A glutamate on an exposed loop marks this site on the nitrogen regulatory protein P-II from a Candidatus Manganitrophaceae bacterium. Beside it lie helices that mix charged side chains with small nonpolar ones. The binder is a 125-residue nanobody. All structures and outcomes here are computational predictions, and none was measured in an experiment.

Target sequence: MMKCLTLIVAASAKRDLADRLRTIEVVEGFTILSCEGHRSETQHDAFLSVRDRVVGYVPRVRVDVILEDEEVKVVIKALKKSFFTDDEDRTRIGIWFVSDIQAFGEI

Starting nanobody: QVQLVETGGGLVQAGGSLRLSCAASGREFRYYAKAWFRQAPGTEREFVALITYRGRTYYADSVKGRFVISRDNDKNMAYLQMNSLKSEDTAIYYCGASLVILLPDGSPEVLEYYWGQGTQVTVSS

A model of the two together, with the target as the first chain:
């Protein structure tokens, strides 16, 4: 039973997140997409840069990790203990969510 | 309730062998590294051996070549085969489940761990 773990984080965290995922033994691979975060001007994060406010978006990456259902909790816990920090005071790390995969195969 | 249960401890003569078993309950522990630690009276708990989910093994220098750690992921079991036992191997042996990451130099970093209640191993001369 396969799941997709998706993490959407600030682009500045791309390298650190990728490095951390490589340390987790159950993670066999992951895919990174560059993307933009958008929000209304009335939604405020006190740590948004002046540039981000001018252009109206925040550069982000989306990382997809295909996992067995039982592996998901292990990966999230490892990331919480080795990557997510309470010291992320200027930039929120981002969000994560898990999606069901109806069918999975390799080419 | 106890999540890790050790069995197989006992009294054995020096030069003998003993096999410890560790049953882990909880499906998330299947992906954790399994480890053995020991503690003799009046000493700090000492690392003995660790085996990762994919079978990478690590041993303390004091047991290398004499002890073999193994695991059965489907049964969520870990084992410690102890050969050529010495009196200094006398201790309470604890099974542990450890959430680890593997650093670039190949060494494990322990992020979280859980322990069993321990099983006594006594090696008589």
């Amino acid at each position: 039973m396969m799941k997709c773990l998706t993490l959407i984080v600030a682009a500045s965290a791309k390298r650190d997140l990728a490095d951390r995922l490589r340390t987790i033994e159950v993670v066999e691979g992951f895919t990174i997409l560059s993307c933009e975060g958008h929000r209304s001007e009335t939604q405020h994060d006190a740590f948004l840069s002046v540039r981000d406010r001018v252009v109206g978006y925040v550069p982000r990456v989306r990382v997809d990790v295909i996992l067995e259902d039982e592996e998901v909790k292990v990966v999230i816990k490892a990331l919480k203990k080795s990557f997510f920090t309470d010291d992320e005071d200027r930039t929120r790390i981002g969000i994560w969510f898990v999606s069901d995969i109806q069918a999975f195969g390799e080419i | 309730q106890v999540q890790l249960v050790e069995t197989g401890g006992g009294l054995v003569q020096a030069g003998g062998s003993l096999r410890l078993s560790c049953a882990a309950s909880g499906r998330e522990f299947r992906y954790y590294a399994k480890a053995w630690f020991r503690q003799a009276p009046g000493t700090e708990r000492e690392f003995v051996a660790l085996i990762t989910y994919r079978g990478r093994t690590y041993y303390a220098d004091s047991v290398k070549g004499r002890f073999v750690i193994s695991r059965d992921n489907d049964k969520n079991m870990a084992y410690l085969q102890m050969n050529s036992l010495k009196s200094e191997d006398t201790a309470i042996y604890y099974c542990g489940a450890s959430l680890v990451i593997l650093l670039p130099d190949g060494s494990p970093e322990v992020l979280e761990y859980y322990w069993g209640q321990g099983t006594q191993v006594t090696v008589s001369s």

Numbering is sequential along each chain, with no antibody scheme. The loop glutamate is the target's Glu25, and the nanobody's CDR2 meets it. CDR1 faces the target's Glu70 and Lys77, while CDR3 reaches from Thr23 to Lys81 and Ser82. Every swap is in the nanobody, and each variant is built on and compared with the incumbent, the best design so far.

What happens with T52R and L102F together? Thr52 in CDR2 hydrogen-bonds to the target's Glu25. Leu102 in CDR3 rests against the same glutamate and makes a backbone-to-backbone hydrogen bond with Thr23.

Result: The variant is far less likely to bind, by the model, which cannot place it reliably. Both new side chains are larger and may crowd Glu25, but their effects cannot be separated here.

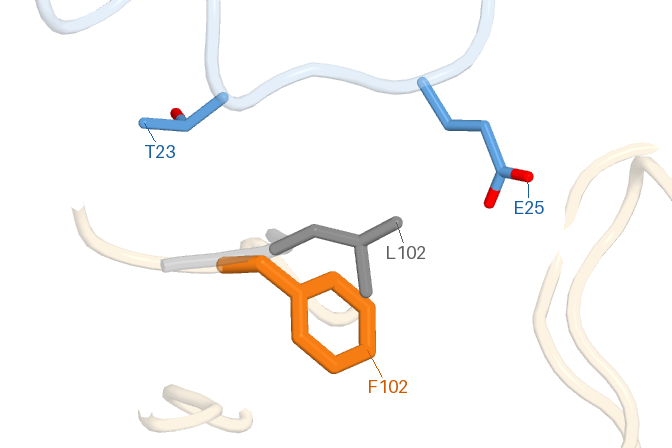
L102F near target Thr23 and Glu25, with the old side chain gray, the new one orange and target residues blue. These views use one predicted model apiece and draw its polar contacts as dashes; the description keeps to bonds found in a majority of the models.

How does L102I fare? It changes the branching of the leucine that meets the target's Thr23 and Glu25.

Result: Computed binding goes up, and this variant becomes the incumbent. Ile102 keeps the backbone bond to Thr23, with no new contact to explain the gain. Branching close to the backbone may favor the extended shape that this bond needs.

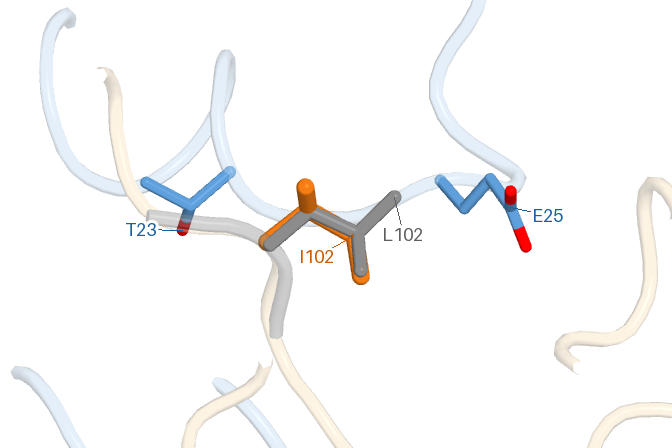
L102I beside target Thr23 and Glu25.

What does I101L do? Ile101, the neighboring CDR3 residue, lies against the target's Thr23.

Result: The swap is predicted to stabilize the complex and is carried forward. Leu101 still touches Thr23, and later models of it also show contact with Arg20. Leucine branches farther from the backbone, which may fit this surface better.

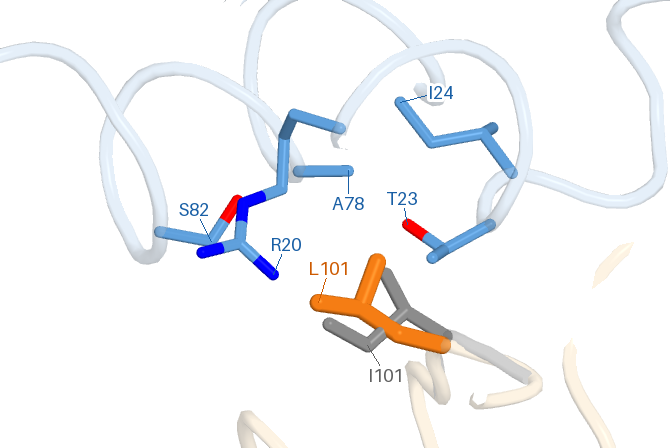
I101L among target Arg20, Thr23, Ile24, Ala78 and Ser82.

What comes of pairing T52S with S98A? Thr52 hydrogen-bonds to the target's Glu25, while Ser98 in CDR3 has no lasting contact with the target.

Result: By the model, this variant is more likely to bind, and both swaps join the incumbent. Ser52 keeps the hydrogen bond without threonine's methyl group, and Ala98 stays clear of the target. The contacts do not explain the gain, and neither swap can be credited alone.

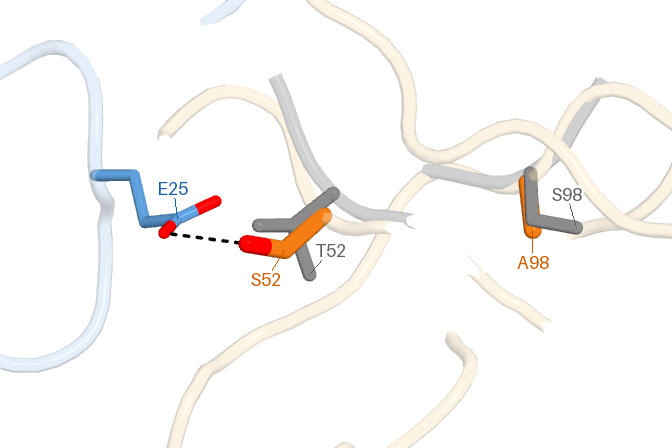
T52S and S98A, shown with target Glu25.

How does L103Y compare? Leu103 in CDR3 only grazes the target's Thr23.

Result: Computed binding stays about level, so Leu103 remains. Tyr103 settles against Thr23 and hydrogen-bonds to Arg20. At the edge of the interface, such contacts may only repay the cost of displacing water and holding a large side chain still.

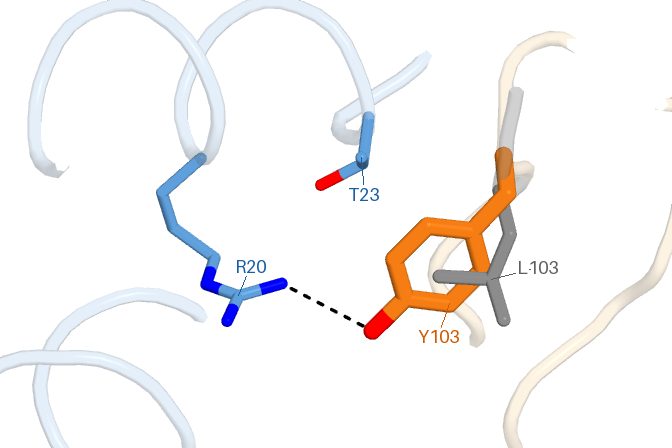
L103Y near target Arg20 and Thr23.

What follows from S52R with L101I? Ser52 hydrogen-bonds to the target's Glu25, and Leu101 lies against Arg20 and Thr23.

Result: The pair is predicted to destabilize the complex severely. Arg52 presses against Glu25 and forms a salt bridge with it, but the nanobody's Tyr53 loses its backbone hydrogen bond to that glutamate. Ile101 touches only Thr23. Undoing the earlier gain at 101 probably costs something, and arginine may also disturb CDR2.

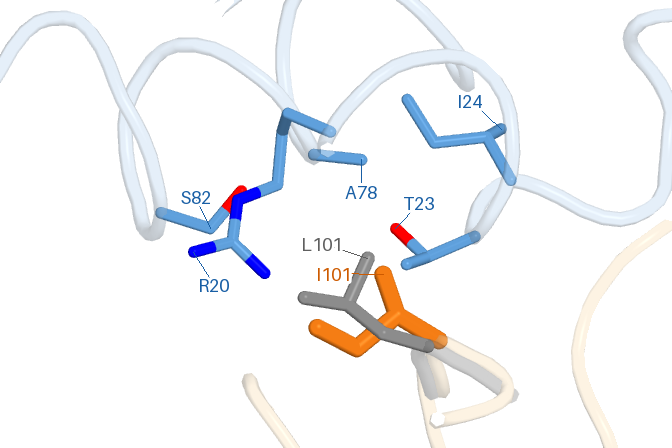
L101I among target Arg20, Thr23, Ile24, Ala78 and Ser82.

What about Y31E with Y53F? Tyr31 in CDR1 covers the target's Val26, Glu70, Glu71 and Val74 and hydrogen-bonds to Glu70. Tyr53 in CDR2 lies on Glu25 and Val26, with its backbone bonded to Glu25.

Result: Computed binding drops sharply, and no dependable arrangement emerges. A plausible cause is that Glu31 brings negative charge next to the target's Glu70 and Glu71, though this variant does not isolate it.

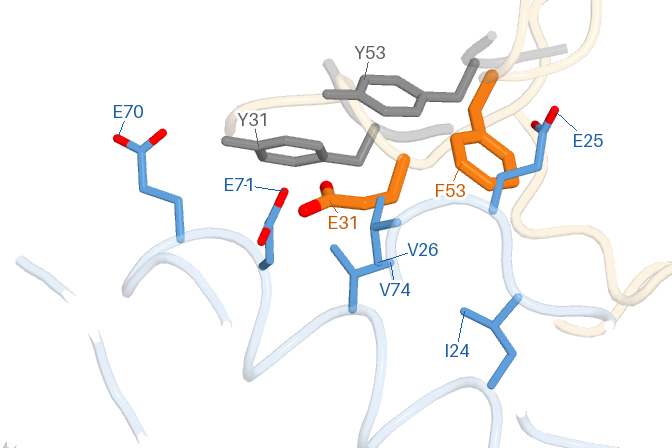
Y31E and Y53F laid onto the earlier design's pose, with target Glu25, Val26, Glu70, Glu71 and Val74.

Where does Y31L lead? It removes the ring that spans the target's Val26, Glu70, Glu71 and Val74, along with the hydroxyl bonded to Glu70.

Result: The variant is about as likely to bind as the incumbent, by the model, and Tyr31 stays. Leu31 gives up the hydrogen bond and the Val26 contact but still covers the rest. Uncharged bulk therefore seems sufficient here.

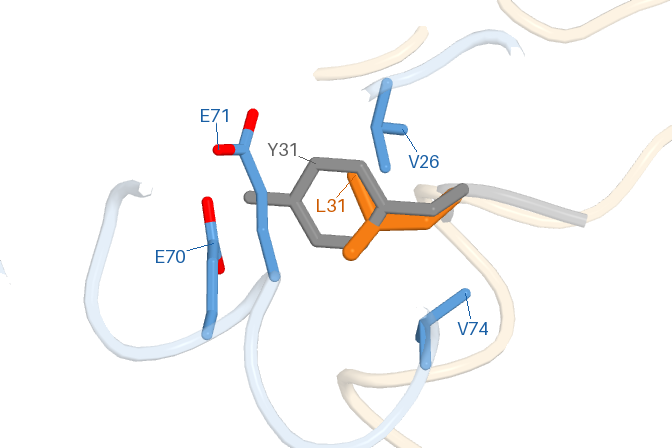
Y31L against target Val26, Glu70, Glu71 and Val74.

What is the effect of R27H? Arg27 in CDR1 forms a salt bridge with the target's Glu70.

Result: The predicted stability of the complex hardly changes, and Arg27 is kept. The shorter, mostly neutral His27 only brushes Glu70. The lost bridge may matter little because the nanobody's Arg30 also pairs with that glutamate in the incumbent.

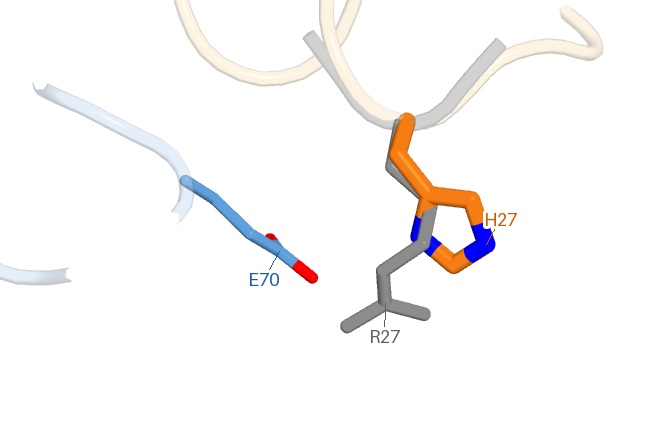
R27H beside target Glu70.

How does L111W perform? Leu111 in CDR3 sits against the target's Ala78, Lys81 and Ser82, along one helix.

Result: By the model, binding becomes much less likely, and the position of the nanobody is left uncertain. Tryptophan is nonpolar too, but its rigid double ring is probably too large for the space leucine fills.

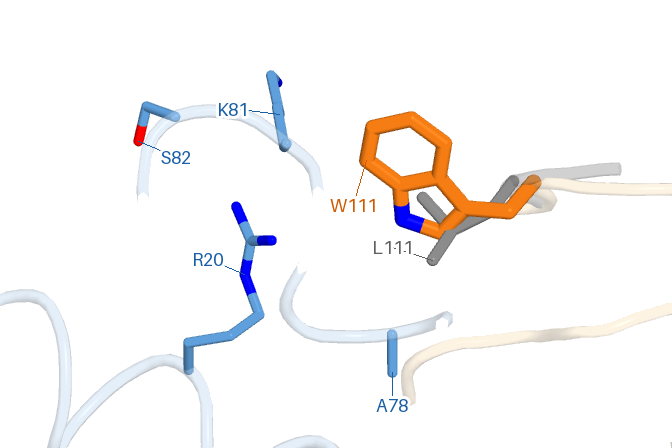
L111W near target Arg20, Ala78, Lys81 and Ser82.

What does L99Q bring? Leu99 in CDR3 rests on the target's Lys77 and Ala78.

Result: Computed binding goes down steeply. Gln99 keeps those contacts and even adds a hydrogen bond to the backbone of Val74. Alanine and the carbon chain of lysine offer a greasy surface, where one would expect an amide to be poorly repaid for shedding its water.

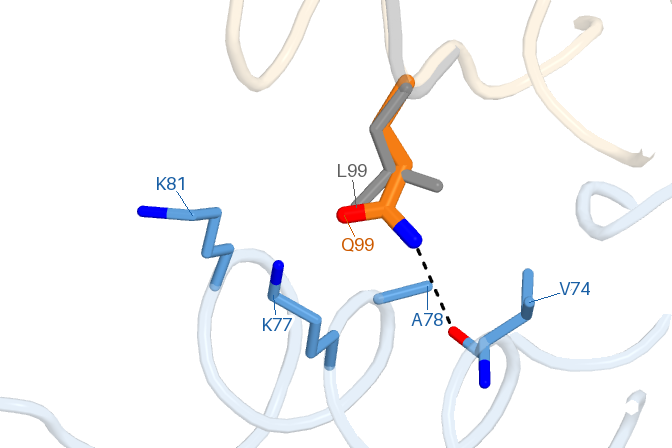
L99Q against target Val74, Lys77, Ala78 and Lys81.

What happens when L99E is combined with E112D? Leu99 lies on the target's Lys77 and Ala78. Glu112, also in CDR3, forms salt bridges with Lys77 and Lys81 and leans against the latter.

Result: These swaps are predicted to destabilize the complex greatly. Glu99 still touches Lys77 and pairs with Lys81, but leaves Ala78. The shorter Asp112 bridges only to Lys81. Lost nonpolar cover and lost reach could both contribute.

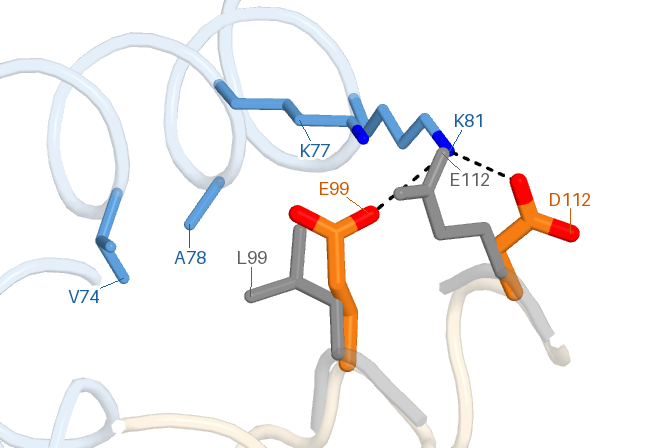
L99E and E112D with target Val74, Lys77, Ala78 and Lys81.

How does the complex respond to L101Q? Leu101 makes nonpolar contact with the target's Arg20 and Thr23.

Result: The variant is far less likely to bind, by the model. Gln101 stays against Thr23 and hydrogen-bonds to Arg20, Thr23 and Ser82. Those groups can bond with water just as well, so the new bonds probably fail to replace leucine's close nonpolar fit.

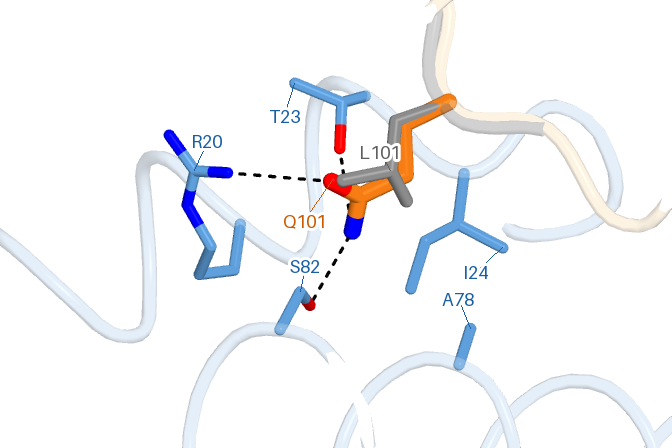
L101Q among target Arg20, Thr23, Ile24, Ala78 and Ser82.

What does S52R do on its own? It replaces the small hydroxyl-bearing side chain bonded to the target's Glu25.

Result: Computed binding falls a long way, although Arg52 forms a salt bridge with Glu25. This swap is thus enough for a large predicted loss, and it may account for much of the loss in the earlier pairs that contained Arg52. The likely trouble is too much bulk where CDR2 hugs the target loop.

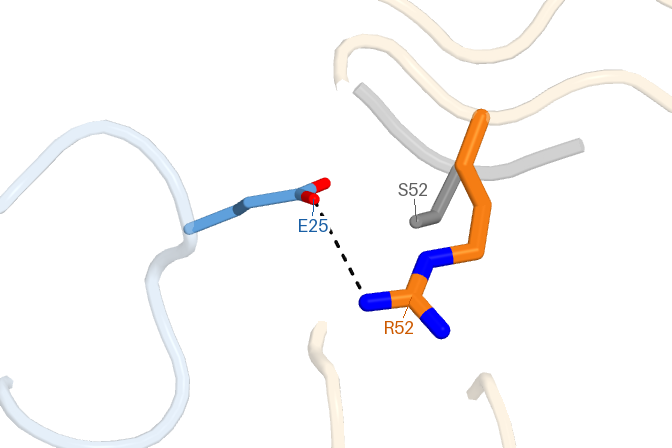
S52R beside target Glu25.

How do L101T and L111S fare together? Leu101 meets the target's Arg20 and Thr23, and Leu111 meets Ala78, Lys81 and Ser82.

Result: A large destabilization is predicted, and the model finds no convincing way to seat the nanobody. Smaller polar side chains presumably strip much of the nonpolar surface from CDR3, though the share of each swap is unknown.

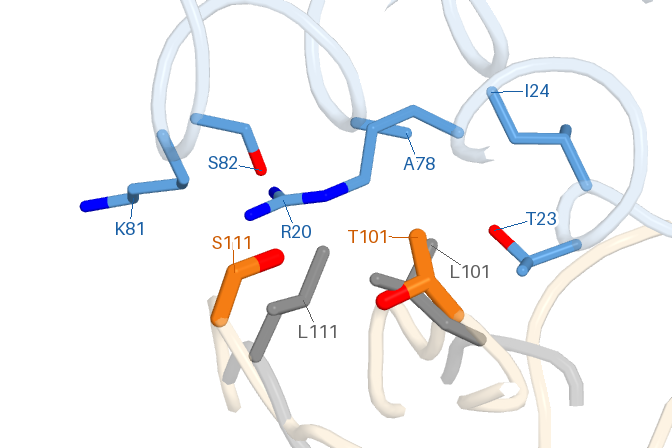
L101T and L111S with target Arg20, Thr23, Ala78, Lys81 and Ser82.

What about S52A? It removes the hydroxyl through which Ser52 bonds to the target's Glu25.

Result: Computed binding is essentially unchanged, and the incumbent keeps Ser52. Ala52 makes only faint contact with Glu25. Taken with the arginine variants, this suggests that small size matters more here than the hydrogen bond.

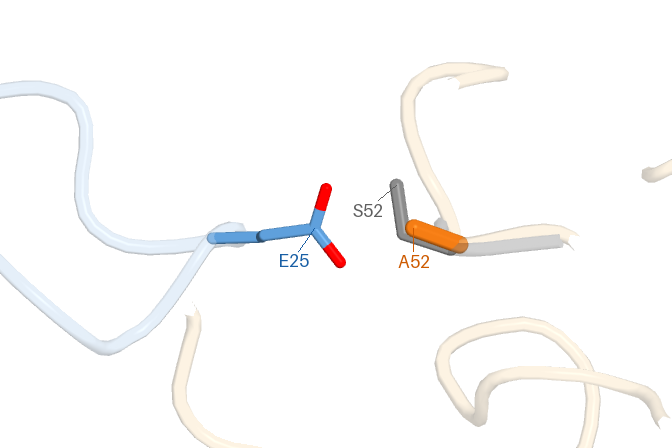
S52A beside target Glu25.

What does Y53F do by itself? The ring of Tyr53 lies on the target's Glu25 and Val26, and its backbone hydrogen-bonds to Glu25.

Result: By the model, binding is about equally likely, so Tyr53 stays. Phe53 preserves all these contacts, none of which needs the hydroxyl. That makes Y31E the likelier source of the earlier pair's loss.

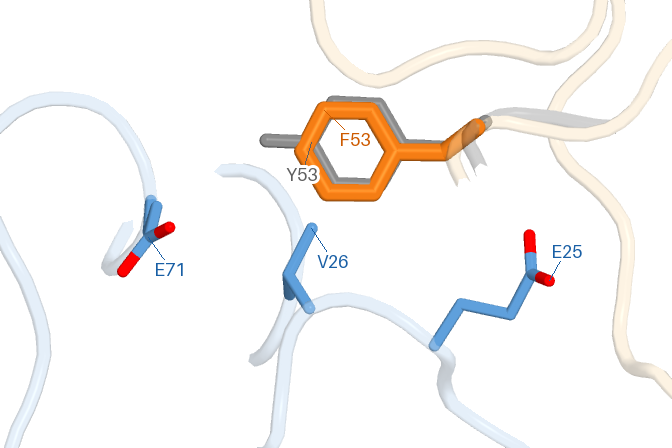
Y53F near target Glu25, Val26 and Glu71.

How does L101M compare? Leu101 presents a branched tip to the target's Arg20 and Thr23.

Result: Computed binding goes down, though less than with glutamine. Met101 keeps Thr23 but trades Arg20 for Ser82. Since methionine and isoleucine both trail leucine, shape seems to count here as well as nonpolar character.

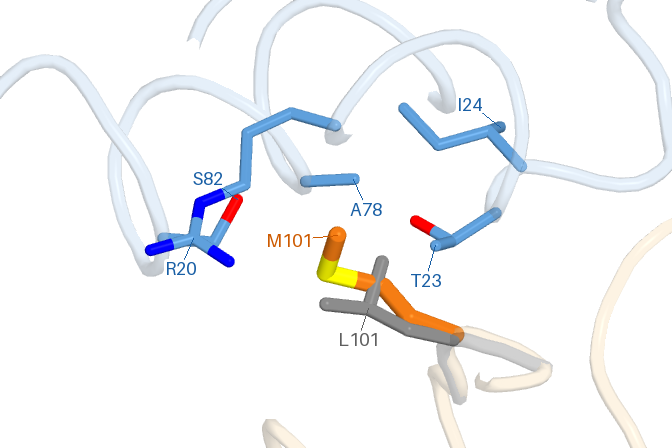
L101M among target Arg20, Thr23, Ile24, Ala78 and Ser82.

The best design overall carries T52S, S98A, I101L and L102I. It is far more likely to bind than the starting nanobody, by the model, and its interface is predicted with confidence.

Final nanobody: QVQLVETGGGLVQAGGSLRLSCAASGREFRYYAKAWFRQAPGTEREFVALISYRGRTYYADSVKGRFVISRDNDKNMAYLQMNSLKSEDTAIYYCGAALVLILPDGSPEVLEYYWGQGTQVTVSS

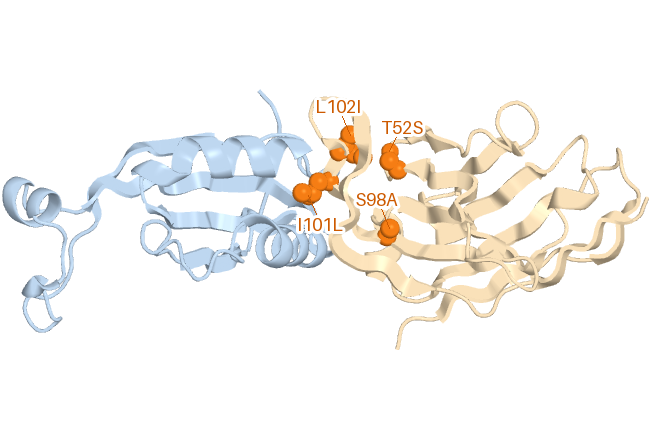
The whole final complex, with the target pale blue, the nanobody pale orange and the changed side chains as orange spheres.

For this target, the predictions favor well-fitted aliphatic side chains in CDR3. Leucines at nanobody positions 99, 101 and 111 cover the helical surface around the target's Thr23, Lys77, Ala78 and Lys81. Isoleucine suits 102, whose backbone bonds to Thr23. Glu112 reaches the target's Lys77 and Lys81, although its importance was never isolated.

Around the target's Glu25, the favored CDR2 has a small residue at 52, an aromatic ring at 53, and backbone hydrogen bonds from 53 and 54. In CDR1, position 31 accepts either tyrosine or leucine, while the nanobody's Arg30 pairs with the target's Glu70 and its Tyr32 bonds to Lys77. Positions 27 and 103 tolerate the swaps tried.

The predictions argue against arginine at 52, tryptophan at 111, polar replacements at 99 or 101, and probably negative charge at 31. On this surface they favor close nonpolar fit over an added hydrogen bond or salt bridge.